# Designing a minibinder against limonene-1,2-epoxide hydrolase

The target was limonene-1,2-epoxide hydrolase from Comamonadaceae.

Target sequence: MTTSISNERKMELFRTMARSWHEQDWETCAGLFAPDGILHSVMLAPVVGRQTILDRISKLGGANKQVTLNIERMGVIDGALVVQRVDEITIDGRRGDCPAVGVIEFDGDRIRCWRDYYDRDMLARAAGHDIQKVQP

Starting binder sequence: MKFKSKKKSNKELKELLDEAEDFAIENGLYDSDEVKAAVDFVEDKKDKGLLTESDVDYVIILFEY

Structure prediction before any mutation:
Amino acid sequence: MTTSISNERKMELFRTMARSWHEQDWETCAGLFAPDGILHSVMLAPVVGRQTILDRISKLGGANKQVTLNIERMGVIDGALVVQRVDEITIDGRRGDCPAVGVIEFDGDRIRCWRDYYDRDMLARAAGHDIQKVQP
Amino acid sequence: MKFKSKKKSNKELKELLDEAEDFAIENGLYDSDEVKAAVDFVEDKKDKGLLTESDVDYVIILFEY
């Protein structure tokens, strides 16, 4: 029987995620998930398992690529942590912003499922904001 | 001390782009005007011999975020 953790502890776990993501410490990021944890952007197939999650998220970093999860607010609804954030995406020094909402379910002090909601057109503009300068 | 990632060859960049595009086809991710435009832009750069690591990074973010 897994003991439920406090709301404050859930929030602190996600602050650790955001900090580790910024540092590109992908091992720490993946380690916050349960062994069978799920990372799920709702428009994609779920990514299941700590190792598979590590492999996926490590692709989002690099020497010329940075993603920073800027938390605007957090709160717990029916045991799940809800995080409103703006993800700052920088590729080769050019910056864009992608709003997102995450819903995070826990199994003890590990993430069972992190589900993300975001607009793919906003993501495309955030990641490549200099590609298209055509106005309607 | 100067650590730098080894630059990817043109062959490696094309392979990574092909893999990301195959993933996107398999998962139906060409369903947005912005996504289609982004891929068209990158494919045009590839056809002109101008593909860069940043272009591939962009496509990876676009399909695997």

All structures and binding effects here were predicted by a model, and experiments might show something different.

## The binder's C-terminus and third helix

Round 1 tested Y65A at the binder's last residue. Tyr65 lay against the target's Leu60, Val67, Asp87, Ile89, Tyr118 and Leu123, with a hydrogen bond to Asp87 and a backbone hydrogen bond to Ser41. The substitution was predicted to be damaging, and the starting sequence remained the working design. The variant could not be placed reliably on the target, so its contacts were unknown. A methyl group was probably too small for this mostly nonpolar pocket.

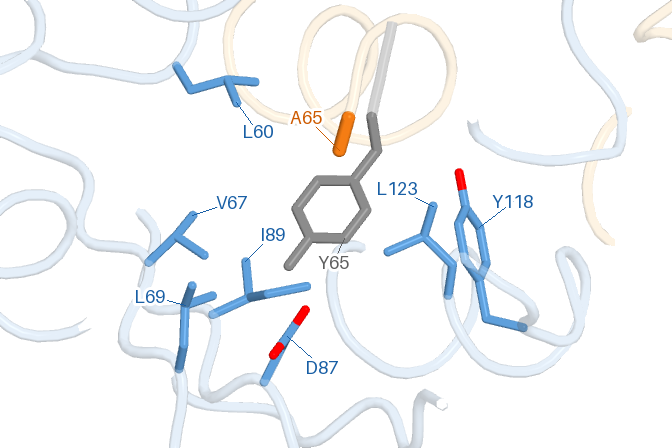
Y65A, with the old side chain in gray, the new one in orange, and target residues including Leu60, Asp87 and Tyr118 in blue. Here and below, any dashes link polar atoms that lie close in one sampled model; the text follows the consensus of the predictions, so the two can differ.

In round 2, D57S replaced a third-helix aspartate that formed a salt bridge with the target's Lys65. It was predicted to be tolerated, with no clear gain, so Asp57 stayed. Serine still touched Lys65, while reaching the target's Ile91 and hydrogen-bonding to its Asn64. These additions may have offset the lost charge pair.

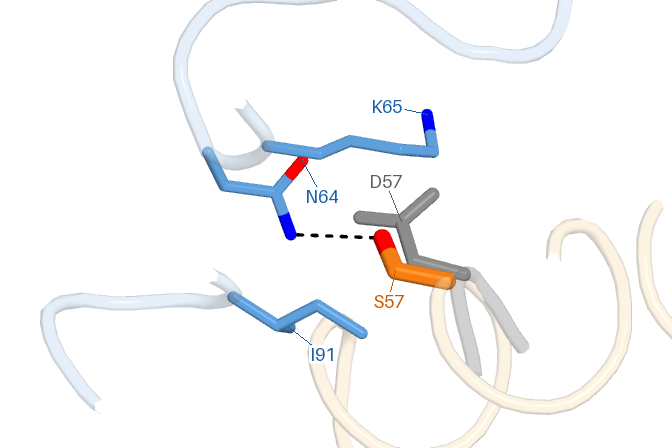
D57S beside the target's Asn64, Lys65 and Ile91.

## The connecting loop and the aromatic side chains

Round 3 made Y30M in the loop between the binder's first and second helices, where Tyr30 had no lasting contact with the target. This was predicted to be advantageous, and Met30 entered the working design. Methionine made no lasting contact either. Elsewhere, binder Phe23 met the target's Arg56, binder Leu29 and Asp31 lost their contacts with its Arg120, and binder Glu34 came near its similarly charged Asp121. These mixed shifts did not explain the improvement.

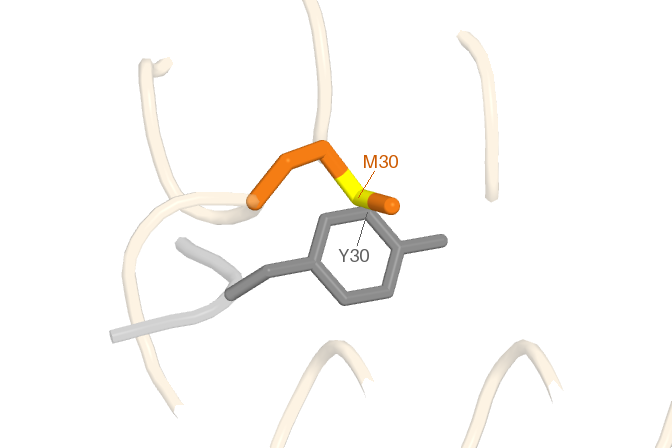
Y30M, with no target residue near enough to be drawn.

Round 4, Y58F, removed the hydroxyl from a third-helix tyrosine resting on the target's Ala124, Ala127, Gly128, His129 and Ile131. The model predicted a tolerated, essentially neutral substitution, and Tyr58 was retained. Phenylalanine kept the contacts with Ala127, His129 and Ile131, suggesting that the ring could cover this surface adequately without the hydroxyl.

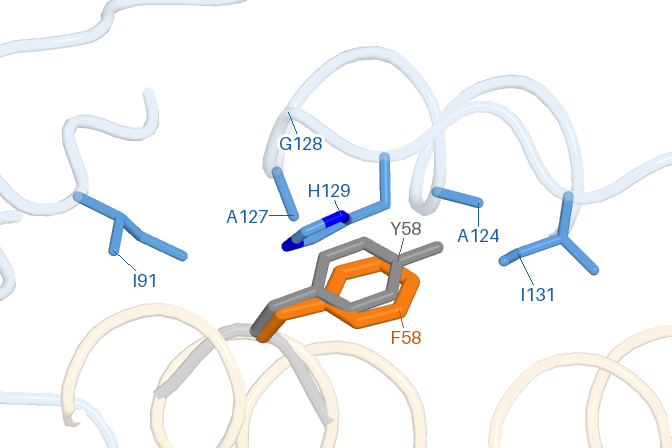
Y58F with target residues including Ala124, Ala127, His129 and Ile131.

In round 5, F63W enlarged a third-helix residue that only grazed the target's Leu44. It was predicted to be severely damaging and was discarded. Tryptophan merely brushed the target's Leu44, Arg56 and Arg120, while binder Ser32 gained a hydrogen bond to target Asp121. The contacts did not account for so large a loss, although the bigger ring may have disturbed the binder's own packing.

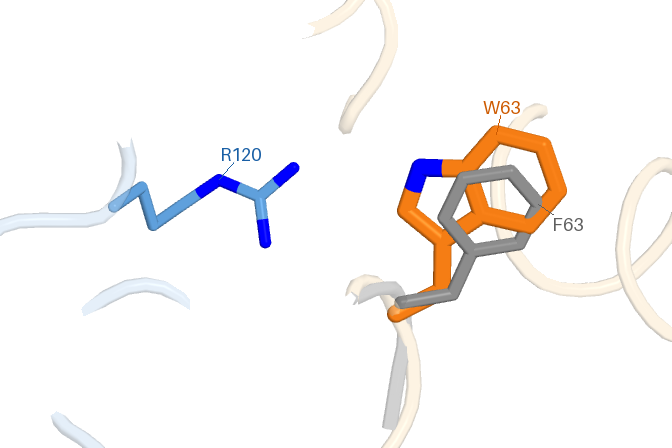
F63W near the target's Arg120.

Round 6 made the same exchange in the first helix, F23W, where Phe23 leaned on the target's Leu44 and Arg56. Here tryptophan was predicted to be tolerated without benefit, and it was not adopted. It kept both partners. Binder Asn27 and Leu29 also gained contacts with target Leu44 and Arg120, respectively, and binder Glu64 formed a salt bridge with Arg56. The site apparently had room for either ring, but added contacts did not guarantee a better design.

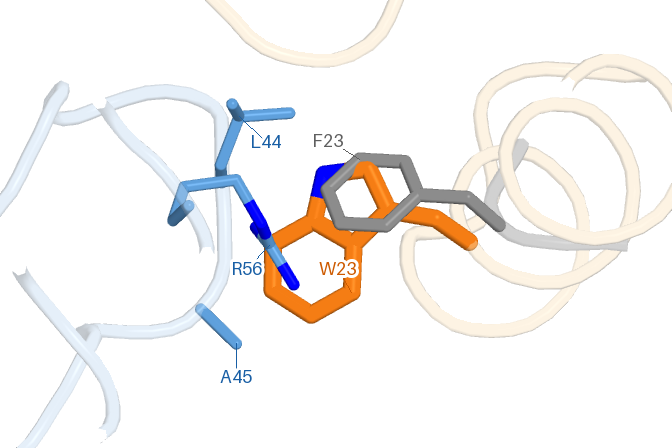
F23W alongside the target's Leu44, Ala45 and Arg56.

Round 7 introduced L29K at a loop leucine that touched the target's Leu44. The prediction was that it would be damaging, so Leu29 stayed. Lysine maintained that contact and reached the target's Arg120, but its positive charge sat close to both Arg120 and Arg56. Repulsion from these target arginines was the likely cost.

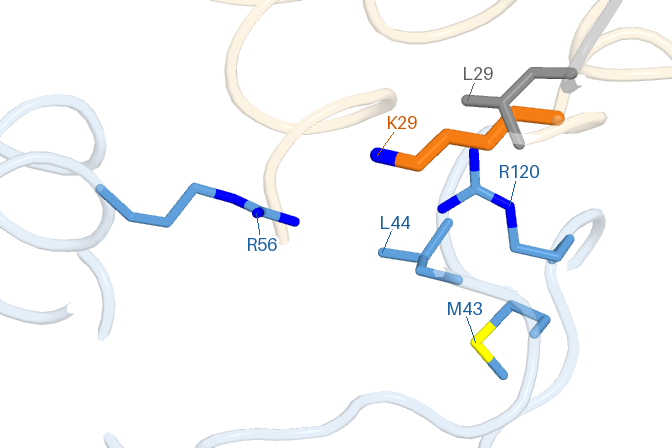
L29K among the target's Met43, Leu44, Arg56 and Arg120.

## The faces of the second and third helices

Round 8 returned to binder Asp57, the salt-bridge partner of target Lys65, with D57Y. This was predicted to be strongly damaging and was set aside. Tyrosine lay against Lys65 without pairing with its charge, and binder Tyr58 gained a hydrogen bond to target His129. Because serine had given up the same salt bridge at no evident cost, the bulk of the ring was the more plausible problem.

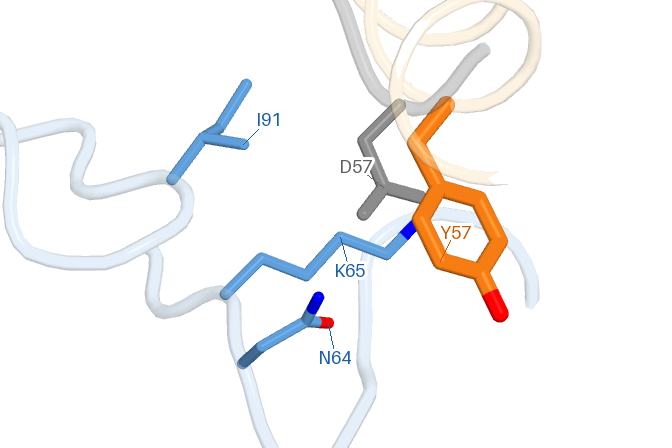
D57Y next to the target's Asn64, Lys65 and Ile91.

Round 9 repeated D57S, now with Met30 present and Asp57 still paired with target Lys65. Once again it was predicted to be tolerated, leaving the working design unchanged. Serine hydrogen-bonded to the target's Asn64 and touched its Lys65 and Ile91, while binder Glu53 also met Asn64. Position 57 seemed to suit a small polar residue, charged or not.

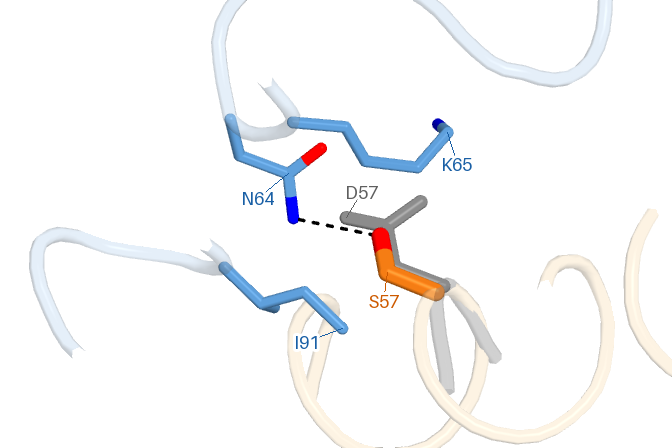
D57S in the Met30 background, with the target's Asn64, Lys65 and Ile91.

In round 10, A38M lengthened a second-helix alanine that had no persistent target partner. A damaging effect was predicted, and Ala38 was kept. Methionine reached the target's Gly128, and binder Leu29 regained contact with its Arg120. Neither contact explained the loss, though a long side chain may have fitted awkwardly here.

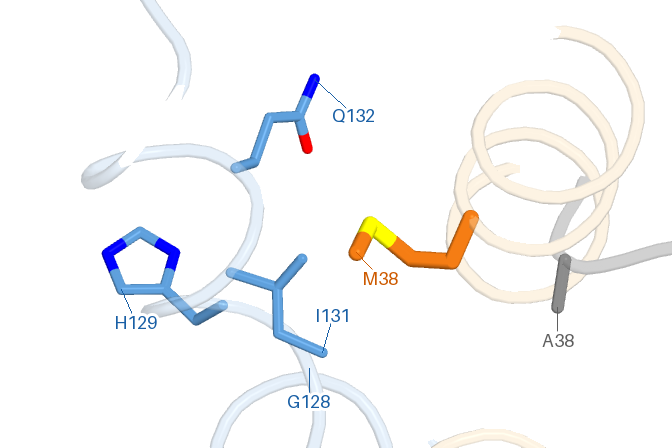
A38M facing the target's Gly128, His129, Ile131 and Gln132.

Round 11 tested E64Y at the end of the third helix. Glu64 formed a salt bridge with the target's Lys59 and a backbone hydrogen bond with its Arg56. Predicted to be advantageous, Tyr64 joined Met30 in the working design. It preserved the backbone bond and lay against both Arg56 and Lys59, while binder Glu19 took over the salt bridge. Arginine and lysine have long hydrocarbon stems that can support an aromatic ring, so the binder probably gained packing while Lys59 still had a charged partner.

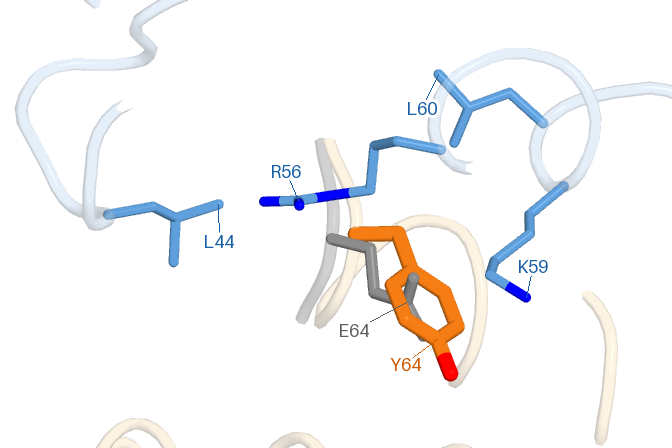
E64Y with the target's Leu44, Arg56, Lys59 and Leu60.

Round 12 moved one helical turn back to make I61W. Ile61 nestled among the target's Leu60, Lys65, Ile89 and Ala127. Tryptophan was predicted to be highly damaging and was rejected. It kept those partners and added the target's Val67 and Ile91, but binder Glu34, Tyr58 and Ile60 lost contact with target Asp121, Ala127 and Lys59, respectively. Binder Asp57 also approached the negative charge of target Asp92. The large ring probably wedged the surrounding interface out of position.

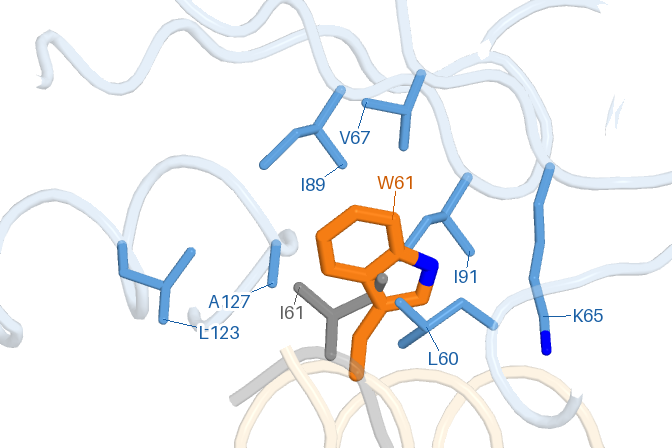
I61W amid target residues including Leu60, Val67, Ile89, Ile91 and Ala127.

In round 13, E53K reversed the charge of a third-helix glutamate that hydrogen-bonded to the target's Asn64. The reversal was predicted to be damaging, and Glu53 remained. Lysine lost the hydrogen bond and placed a positive charge near target Lys65. Either effect could have contributed, and the second resembled what had happened with L29K.

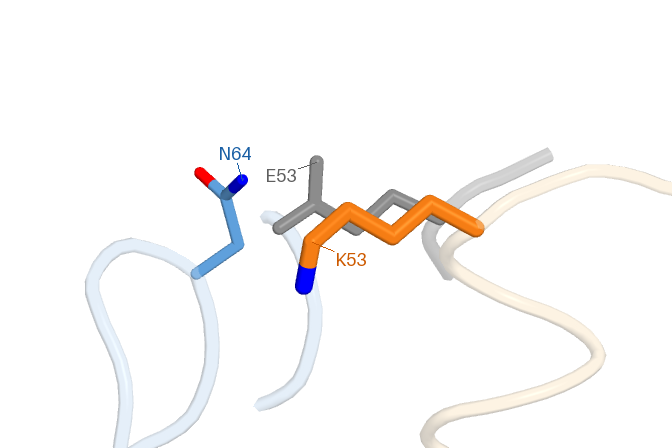
E53K close to the target's Asn64.

Round 14 made E34V in the second helix. Glu34 touched the target's Ala124 and Asp121, which put the acidic side chains close together. Valine was predicted to be advantageous and was carried forward with Met30 and Tyr64. It rested against target Arg120, while binder Tyr58 gained contact with Ala124 and binder Phe41 parted from target Ile131. Relief of the repulsion with Asp121 was a likely reason, perhaps helped by the new packing.

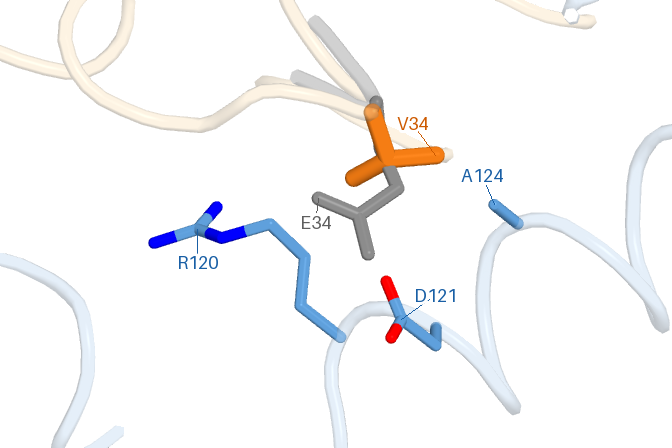
E34V beside the target's Arg120, Asp121 and Ala124.

## The C-terminal pocket and the edges of the interface

Round 15 revisited the binder's last residue with Y65Q. Tyr65 still sat among the target's Leu60, Val67, Asp87, Ile89, Tyr118 and Leu123, hydrogen-bonding to Asp87 and making backbone hydrogen bonds with Ser41 and Tyr118. The substitution was predicted to be severely damaging, so tyrosine stayed. Glutamine preserved the backbone bonds but packed only against Leu60 and Leu123 and lost the bond to Asp87. Target Leu60 also exchanged its contact with binder Ile61 for one with Ile60. Together with Y65A, this suggested that the pocket depended on the tyrosine side chain, though neither variant separated the ring's role from the hydroxyl's.

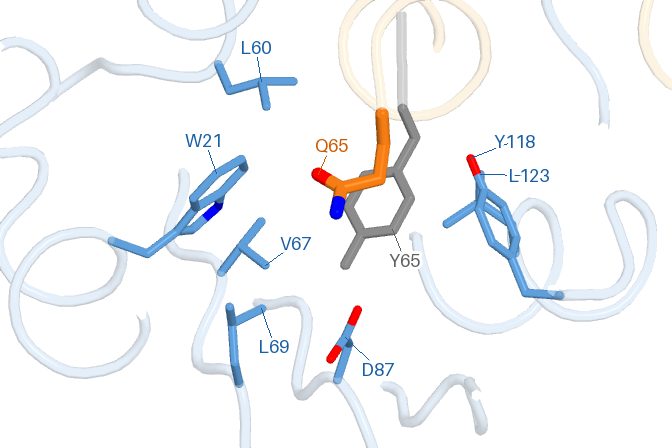
Y65Q surrounded by target residues including Leu60, Val67, Asp87, Tyr118 and Leu123.

Round 16 tried S5G in a loop near the binder's N-terminus, where Ser5 only skimmed the target's Ala63. It was predicted to be tolerated, making little difference, and was not kept. Glycine had the same faint contact, and binder Phe41 returned to target Ile131. Position 5 probably contributed little to the interface.

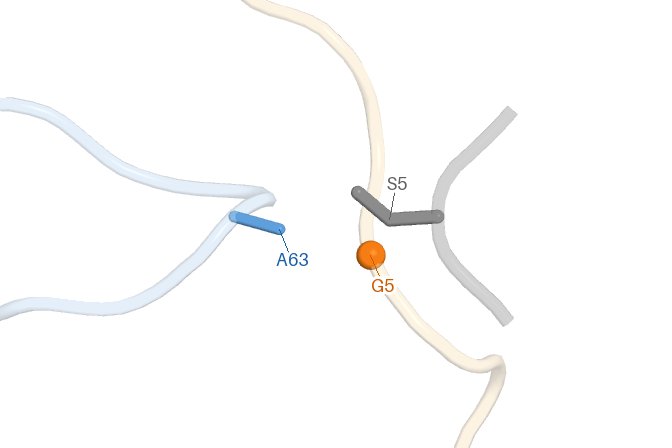
S5G near the target's Ala63.

In round 17, V34T put a hydroxyl on the binder side chain that rested against target Arg120. The predicted effect was neutral: threonine was tolerated, and Val34 stayed. Threonine kept the Arg120 contact and hydrogen-bonded to target Asp121. Binder Phe41 regained target Ile131, but binder Ser54 lost its hydrogen bond to target Asp92. Valine and threonine are both small, branched and uncharged, so their similar results supported the idea that removing glutamate had mattered more than making the site nonpolar.

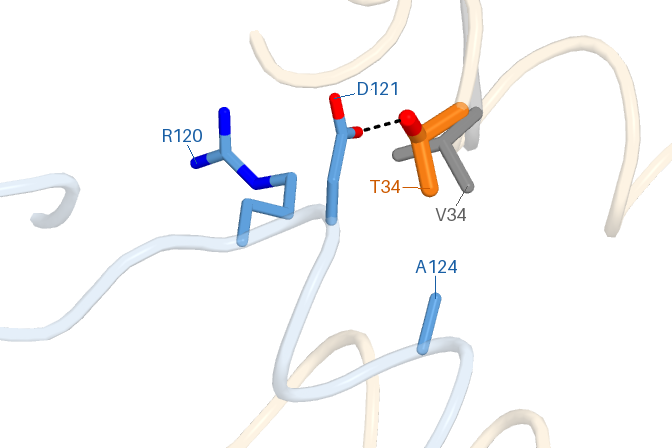
V34T with the target's Arg120, Asp121 and Ala124.

## The interface as a whole

The best design combined Y30M, E64Y and E34V. It was predicted to be far better than the starting binder, and its interface was modelled with confidence.

Final binder sequence: MKFKSKKKSNKELKELLDEAEDFAIENGLMDSDVVKAAVDFVEDKKDKGLLTESDVDYVIILFYY

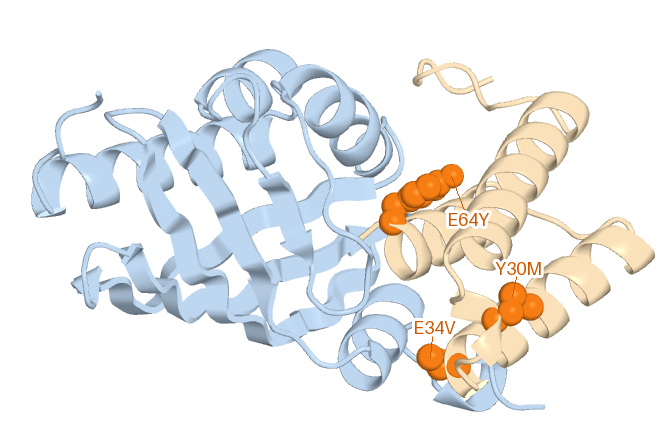
The final complex, with the target in pale blue, the binder in pale orange and the side chains that differ from the start as orange spheres.

The predictions favored an interface built around the binder's third helix and C-terminus. Tyr65 filled a largely nonpolar pocket and bonded to target Asp87, with the medium-sized, hydrophobic Ile61 packed beside it. Tyrosine suited position 64, against target Arg56 and Lys59, and either tyrosine or phenylalanine served at position 58, over target Ala127.

Around this center, the predictions favored a small polar residue at binder position 57, a compact uncharged one at 34, glutamate over lysine at 53 and leucine over lysine at 29. Either aromatic ring tested was acceptable at 23. Methionine was preferred to tyrosine at 30, for reasons the contacts left open.

The predictions argued against replacing Tyr65 with alanine or glutamine, and against the bulkier residues tried at binder positions 38, 57, 61 and 63, even where they touched more of the target. They also disfavored like charges across the interface, whether a positive residue near the target's Arg56, Lys65 or Arg120, or a negative one beside its Asp121.